# A nanobody against ribosome-binding factor A

A surface that mixes acidic, basic and nonpolar side chains poses a problem of chemical matching. Any polar group that a binder covers loses some of its water and needs a new partner, while nonpolar groups must fit together without crowding. Ribosome-binding factor A from Gammaproteobacteria presents such a surface, spread over helices, strands and loops.

Target sequence: MPKDYPRSLRIAEQIHREIAVMLRDSINDPRVRDFAITEVVVNKDLSTAKVYYTPYTDTDHRAQLQAGLDSCAAHLRKELGRVLHVRCIPKLTFHFDDTTERSTRLEEILIKEKHNNISK

Starting nanobody: QVQLQESGGGLVQPGGSLRLSCAASGRGFRILAGSWFRQAPGKEREFVAVAAWRSDRTFYADSVQGRFTVSRDDAKNTVYLQMNSLKPEDTAVYYCAIHALVYGYVPETYWGQGTQVTVSS

Predicted starting complex, target first:
Amino acid sequence: MPKDYPRSLRIAEQIHREIAVMLRDSINDPRVRDFAITEVVVNKDLSTAKVYYTPYTDTDHRAQLQAGLDSCAAHLRKELGRVLHVRCIPKLTFHFDDTTERSTRLEEILIKEKHNNISK
Amino acid sequence: QVQLQESGGGLVQPGGSLRLSCAASGRGFRILAGSWFRQAPGKEREFVAVAAWRSDRTFYADSVQGRFTVSRDDAKNTVYLQMNSLKPEDTAVYYCAIHALVYGYVPETYWGQGTQVTVSS
Repeated sequence: MPKDYPRSLRIAEQIHREIAVMLRDSINDPRVRDFAITEVVVNKDLSTAKVYYTPYTDTDHRAQLQAGLDSCAAHLRKELGRVLHVRCIPKLTFHFDDTTERSTRLEEILIKEKHNNISK
Repeated sequence: QVQLQESGGGLVQPGGSLRLSCAASGRGFRILAGSWFRQAPGKEREFVAVAAWRSDRTFYADSVQGRFTVSRDDAKNTVYLQMNSLKPEDTAVYYCAIHALVYGYVPETYWGQGTQVTVSS
């Protein structure tokens, strides 16, 4: 993105890329699995980042997934501090993404992600 | 993949208006933001406006604030740029850029071919 592109949108894109990898590869909480990050929204003053997610399948474990994501938010923020070149790292909050149109398109994306990310 | 169709450019007199459209099509994508950039001859490409899809936030370059309005139509996967009070300085090739989640878990940016806007008497 050009340097005059809004900074909150640039930072949101970077956070999205970084935490998708961290959540896939580095989190050991058994509640934190079988989901994808769908969007990151950073506010204008860069103090908070809303992280939207959806489970791969429509299941009853949503509350457990939410609790697991909430429990790792501070760790993820600390890890972001090692790769983001900003003065203040946004506080992370996790939000379930439940829109019907988005669910249809995300299902196609998530099917590809499962095939691409199965390593065994 | 995502294909972009831009339209609405042309020649207009100073003080006139134009509306640019950029329609995204394809399968397996979700738009996160739709934006407009422009490049005048001999200059670097510069940001003009962006509409974020979820938050409904809009952002503008200082040079167009108050004159241009970016908007979107979610059902058509289309972003618009309403350009009012056009000046000769707005003469440029205008590019649509669609920031989308496609074929995985990370976003990518797709660029249109560009459309010429000329403001001249």

Residues are numbered sequentially along each chain, not by an antibody convention. Binding has not been measured, and all structures and outcomes here come from a structure prediction model. Each step makes one mutation in the working design, the best so far, and is compared with it. The starting nanobody has no reliably modelled position on the target.

## CDR2 and CDR3 at the target's strands and helices

The first step is Arg54Gln in the binder's CDR2, and predicted affinity falls. The mutation removes a positive charge and shortens the side chain, but neither version is docked with confidence, so contacts cannot explain the result. Arg54 stays.

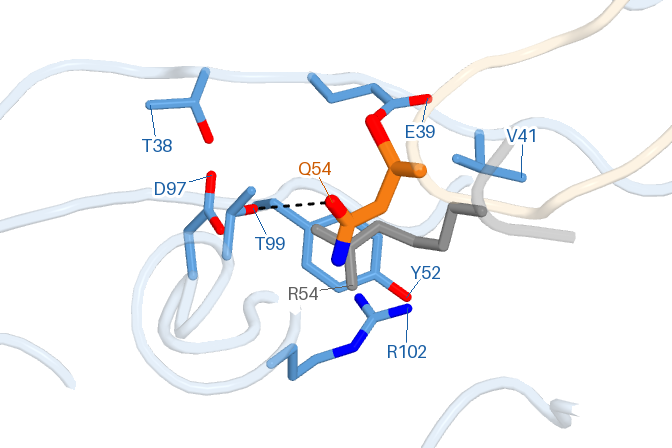
Arg54Gln is shown with the old side chain in gray, the new one in orange and target residues, including Glu39, Tyr52 and Asp97, in blue. Each close-up shows one of several predicted models, with close polar atoms joined by dashes; the text follows the consensus of the predictions, so the two can differ.

Tyr105Asn, in CDR3, is expected to enhance affinity and enters the working design. The complex now has a defined arrangement, although the asparagine only grazes target His16, Ala20, Ala36 and Ile37. Such light contacts hardly account for the gain. A smaller polar side chain may let the loop settle where an aromatic ring fits poorly.

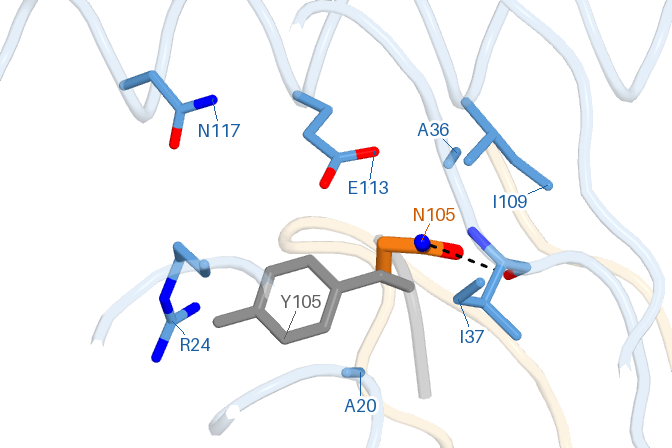
Tyr105Asn appears with target Ala20, Ala36, Ile37 and Ile109.

With Pro107Ser, further along CDR3, predicted affinity falls sharply. Proline rests against target His16 and Arg17, whereas the serine variant cannot be placed reliably. Serine gives up both the ring's packing surface and its restraint on the backbone, and either loss could matter. The mutation is dropped.

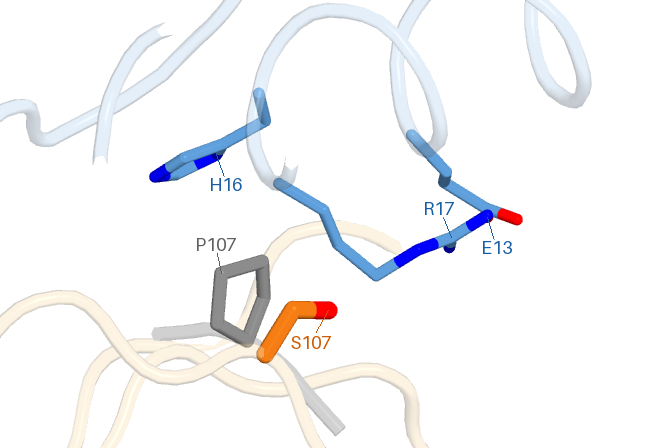
Pro107Ser is drawn beside target Glu13, His16 and Arg17.

## CDR1 beside target Glu39

Leu32Arg is computed to be unfavorable. The binder's leucine lies against target Glu39, which might seem to invite a positive partner, yet with arginine the docking becomes uncertain. A nearby opposite charge offers a salt bridge only if the geometry allows one.

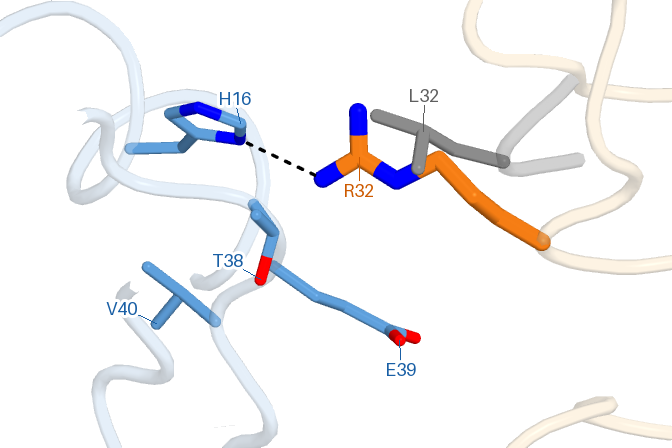
Leu32Arg is shown with target His16, Thr38 and Glu39.

Leu32Gln is expected to reduce affinity as well, again leaving no dependable model of the complex. Since charged and neutral polar replacements both fare worse, the likely preference is for compact nonpolar packing against target Glu39. Leu32 is retained.

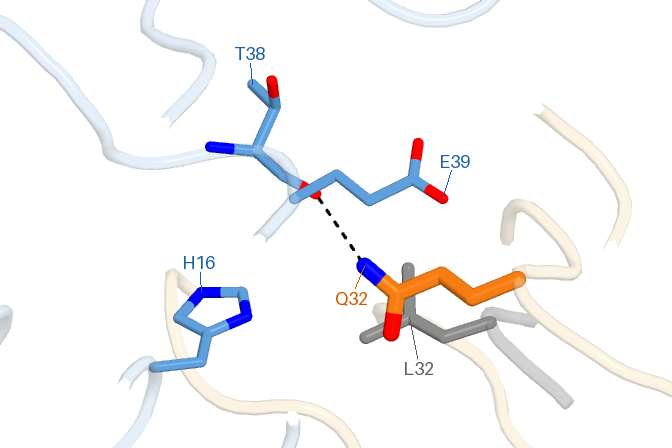
Target His16, Thr38 and Glu39 accompany Leu32Gln.

## CDR3 and CDR1 along the target's helices

Pro107Glu is expected to hurt greatly and is discarded. Proline's packing against target His16 and Arg17 gives way to an unresolved arrangement. Any attraction between glutamate and that arginine apparently fails to repay the loss of the ring, and the nearby target Glu13 may repel the new acid.

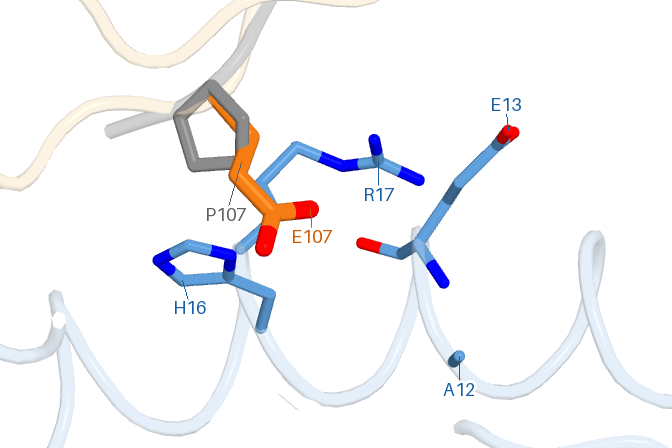
Pro107Glu is laid onto the earlier design's pose beside target Glu13, His16 and Arg17.

Tyr103Glu leaves predicted affinity essentially unchanged. Neither residue at this CDR3 position holds a consistent contact with the target. Elsewhere, binder Asn105 gains a hydrogen bond to target Tyr56, while binder Val106 loses its packing against target Arg17, changes that may offset each other. The working design keeps Tyr103.

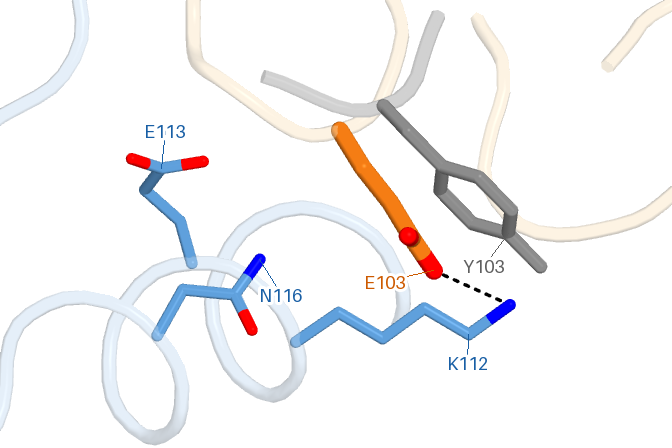
Tyr103Glu appears with target Lys112, Glu113 and Asn116.

Phe29Tyr, in CDR1, is computed to be neutral and is not adopted. Phenylalanine has no persistent partner on the target, while tyrosine leans against target Arg105. An added contact need not bring a net gain.

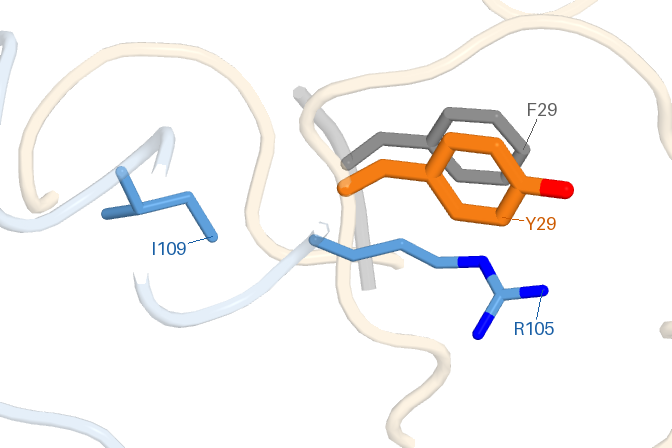
Phe29Tyr is drawn with target Arg105 and Ile109.

With Pro107Gln, predicted affinity rises. In place of proline's contacts with target His16 and Arg17, glutamine packs against target Glu13 and His16 and forms hydrogen bonds to His16 and the Glu13 backbone. Its neutral amide reaches further than serine's hydroxyl and, unlike a carboxylate, can donate hydrogen bonds, which plausibly explains the difference.

The effects extend beyond CDR3. Binder Arg27 gains a salt bridge to target Glu108, and binder Arg30 gains hydrogen bonds to target Thr38. Binder Asp62 is no longer close to the like charge of target Asp4, while binder Phe47 and Val106 lose their packing against target Tyr5 and Arg17, respectively. The benefit may therefore be partly indirect. Gln107 is carried forward.

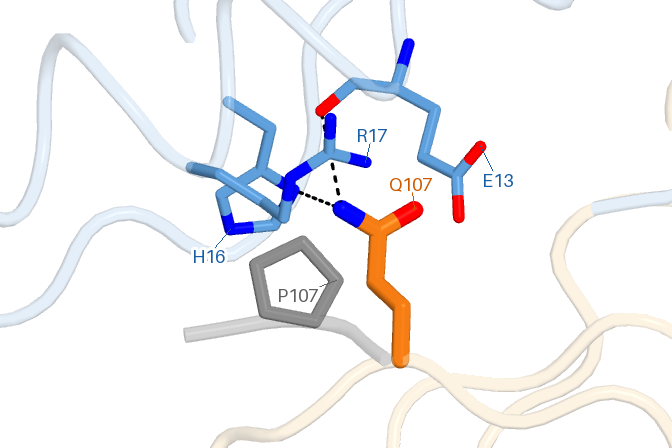
Pro107Gln is shown beside target Glu13, His16 and Arg17.

Gln107Asp is computed to be strongly unfavorable. Glutamine's hydrogen bonds to target Glu13 and His16 give way to a complex with no clear orientation. Aspartate is shorter and negatively charged, and its result, together with that of glutamate, suggests that an acid is poorly tolerated near target Glu13. Glutamine stays.

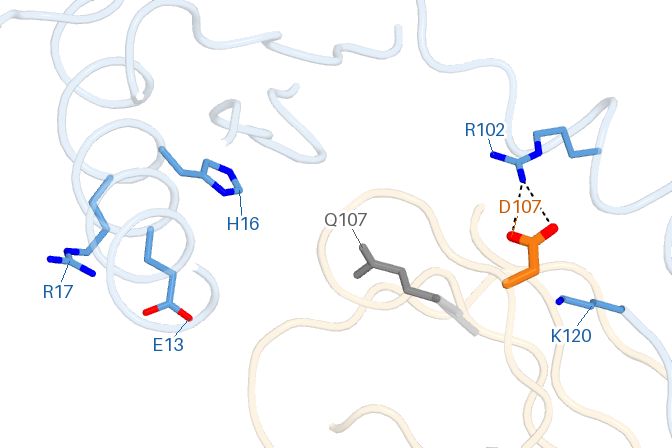
Gln107Asp appears with target residues including Glu13, His16 and Arg17.

## CDR1 near target Thr38 and Asp97

Arg30Leu is expected to reduce affinity substantially and is rejected. Arginine forms hydrogen bonds to the side chain and backbone of target Thr38 and a salt bridge to target Asp97. Leucine can do neither, and instead lies against target Arg102, Arg105 and Leu106 as the binder shifts.

In that shift, binder Leu32 exchanges target Glu39 for His16 and Thr38, and binder Phe47 meets target Pro2. The salt bridge from binder Arg27 to target Glu108 is lost, as is the hydrogen bond from binder Ser35 to target Tyr5. The new packing seems a poor substitute for these polar links.

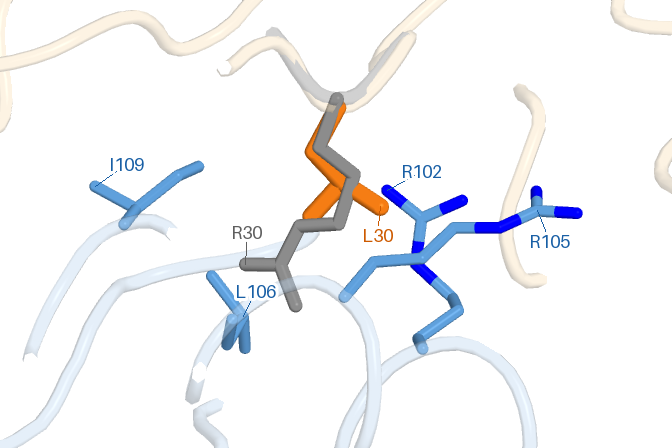
Arg30Leu is shown near target Arg102, Arg105 and Leu106, with the old binder laid onto the new pose.

Arg30Thr also makes predicted affinity fall steeply, and the binder's placement becomes uncertain. Threonine can form hydrogen bonds, but it is uncharged and probably too short to connect target Thr38 and Asp97 as arginine does. Arg30 remains.

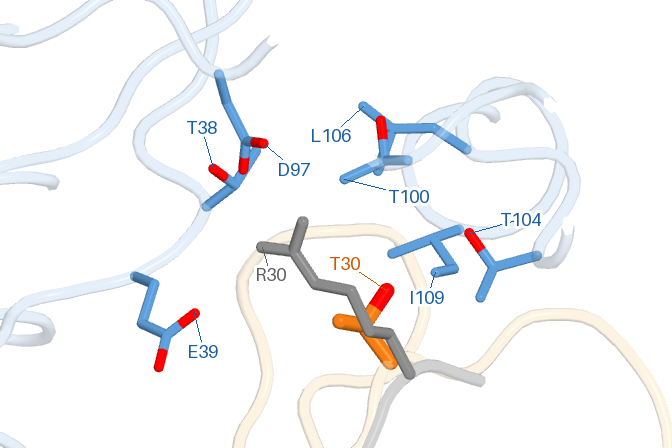
Arg30Thr is laid onto the earlier design's pose near target Thr38, Glu39 and Asp97.

## CDR2 at target Lys44, CDR3 at target Ile37

Arg57Asp is expected to help and joins the working design. Both side chains pack against target Lys44. No salt bridge is modelled for the aspartate, but replacing a positive charge with a negative one beside a lysine plausibly improves the electrostatics. Other changes may contribute: binder Arg54 now touches target Val41, and binder Arg30 touches target Leu106, though it also approaches the like charge of target Arg102.

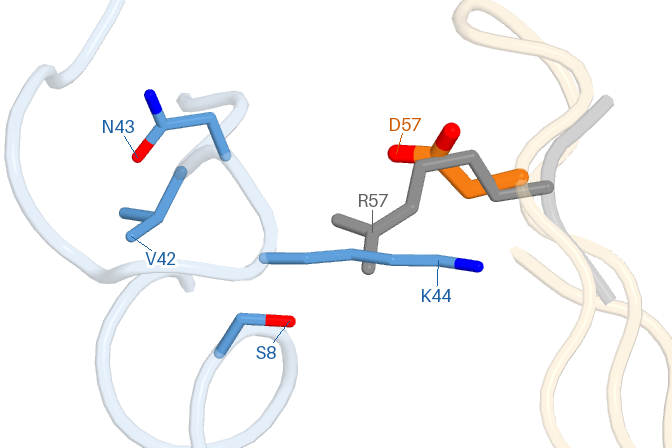
Arg57Asp is drawn with target Ser8, Val42, Asn43 and Lys44.

Predicted affinity falls with Asn105Ser. By this stage the binder's asparagine is well engaged, with a hydrogen bond to the backbone of target Ile37, a backbone-to-backbone bond with target Ile109, and packing against target Leu110 and Glu113. Serine merely brushes target Ala36. Binder Leu101 also loses contact with target Ile109, and binder Arg30 parts from target Arg102 and Leu106. Asparagine is kept, apparently offering a useful reach between those of serine and tyrosine.

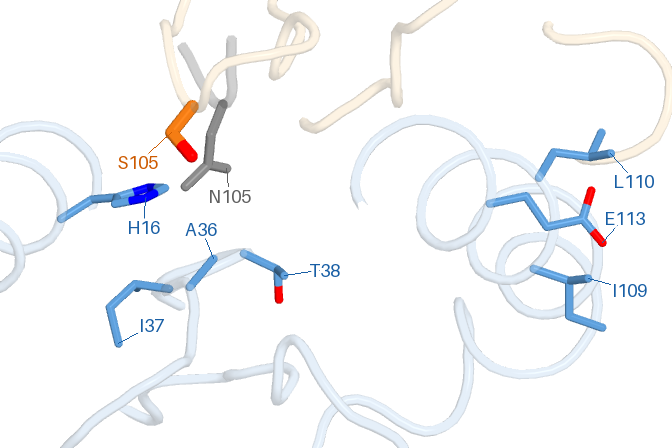
Asn105Ser appears among target Ala36, Ile37, Ile109, Leu110 and Glu113.

Thr58Ser makes no appreciable difference to predicted affinity. Both residues form a hydrogen bond to target Lys44 through their own backbone, which probably explains why threonine's methyl group matters little. The working design retains Thr58.

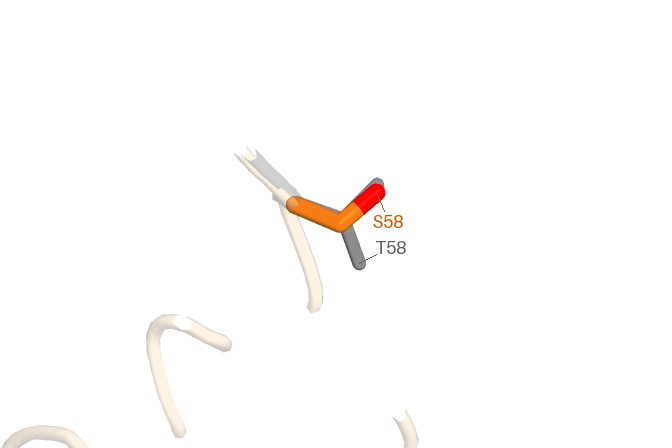
Thr58Ser is shown with no target residue close enough to be drawn.

## CDR1 among the target's charges, CDR2 at its N-terminal segment

Arg30Glu is expected to hurt severely and is set aside. In the working design, arginine now forms salt bridges with target Glu39 and Asp97 and packs against target Arg102 and Leu106. With glutamate, no trustworthy arrangement emerges. Reversing the charge might relieve repulsion from target Arg102, but it would place an acid beside two others.

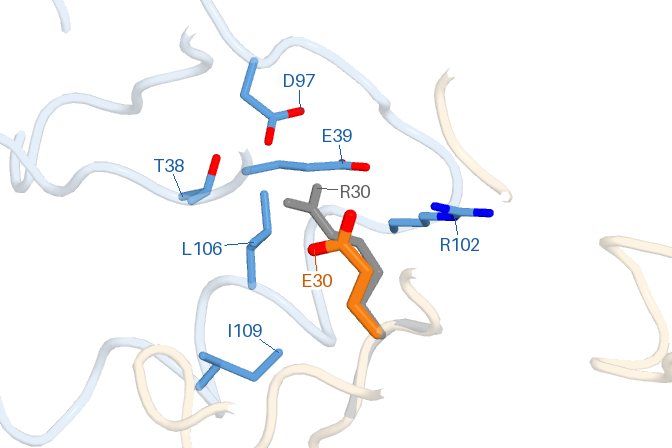
Arg30Glu is laid onto the earlier design's pose near target Glu39, Asp97 and Arg102.

Val50Trp, in CDR2, is computed to be highly unfavorable. Valine fits against target Tyr5, Pro6 and Leu9, whereas the tryptophan variant has no well-defined docking. The patch is largely nonpolar, but it probably lacks room for an indole ring. Val50 stays.

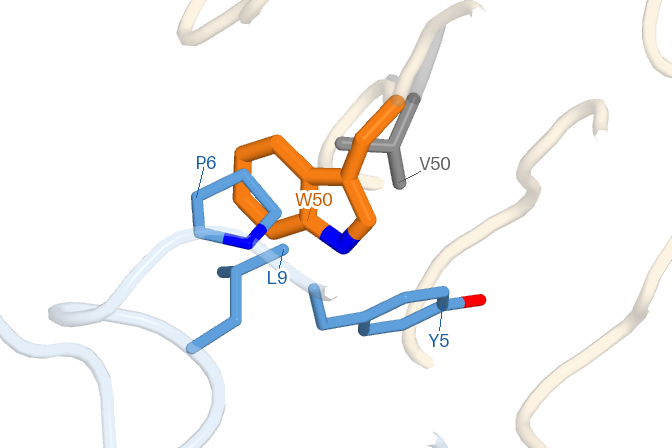
Val50Trp is laid onto the earlier design's pose beside target Tyr5, Pro6 and Leu9.

## The interface as a whole

The best design is Arg57Asp + Tyr105Asn + Pro107Gln. Its predicted affinity is far above that of the starting nanobody, and its interface is modelled with confidence.

Final sequence: QVQLQESGGGLVQPGGSLRLSCAASGRGFRILAGSWFRQAPGKEREFVAVAAWRSDDTFYADSVQGRFTVSRDDAKNTVYLQMNSLKPEDTAVYYCAIHALVYGNVQETYWGQGTQVTVSS

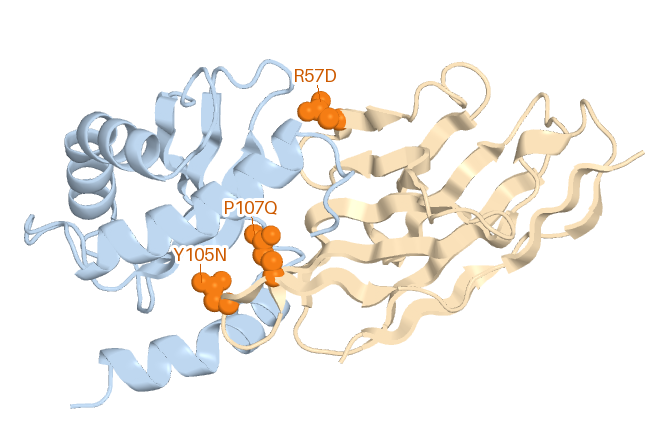
The whole final complex is shown with the target in pale blue, the binder in pale orange and the side chains that differ from the start as orange spheres.

The predictions favor neutral amides at two CDR3 positions: Asn105, which reaches the backbone of target Ile37, and Gln107, which packs against target Glu13 and forms a hydrogen bond to target His16. They also favor charges matched to their surroundings, with binder Arg30 at target Glu39 and Asp97, and binder Asp57 beside target Lys44. Binder Arg54, preferred to glutamine in the starting design, pairs with the same two target acids in the final model. Modest nonpolar side chains suit binder positions 32 and 50.

Other modelled contacts are untested by mutation. They include the salt bridges from binder Arg27 to target Glu108 and from binder Asp74 to target Arg102, and the packing of binder Phe37, Phe47 and Trp111 against the target's N-terminal segment.

On the binder, the predictions argue most strongly against serine or an acid at 107, leucine, threonine or glutamate at 30, and tryptophan at 50. They also disfavor long polar side chains at 32 and tyrosine or serine at 105. A neighboring charge alone is an unreliable guide to this target, because the favored side chains also appear to match their sites in length, shape and hydrogen bonding.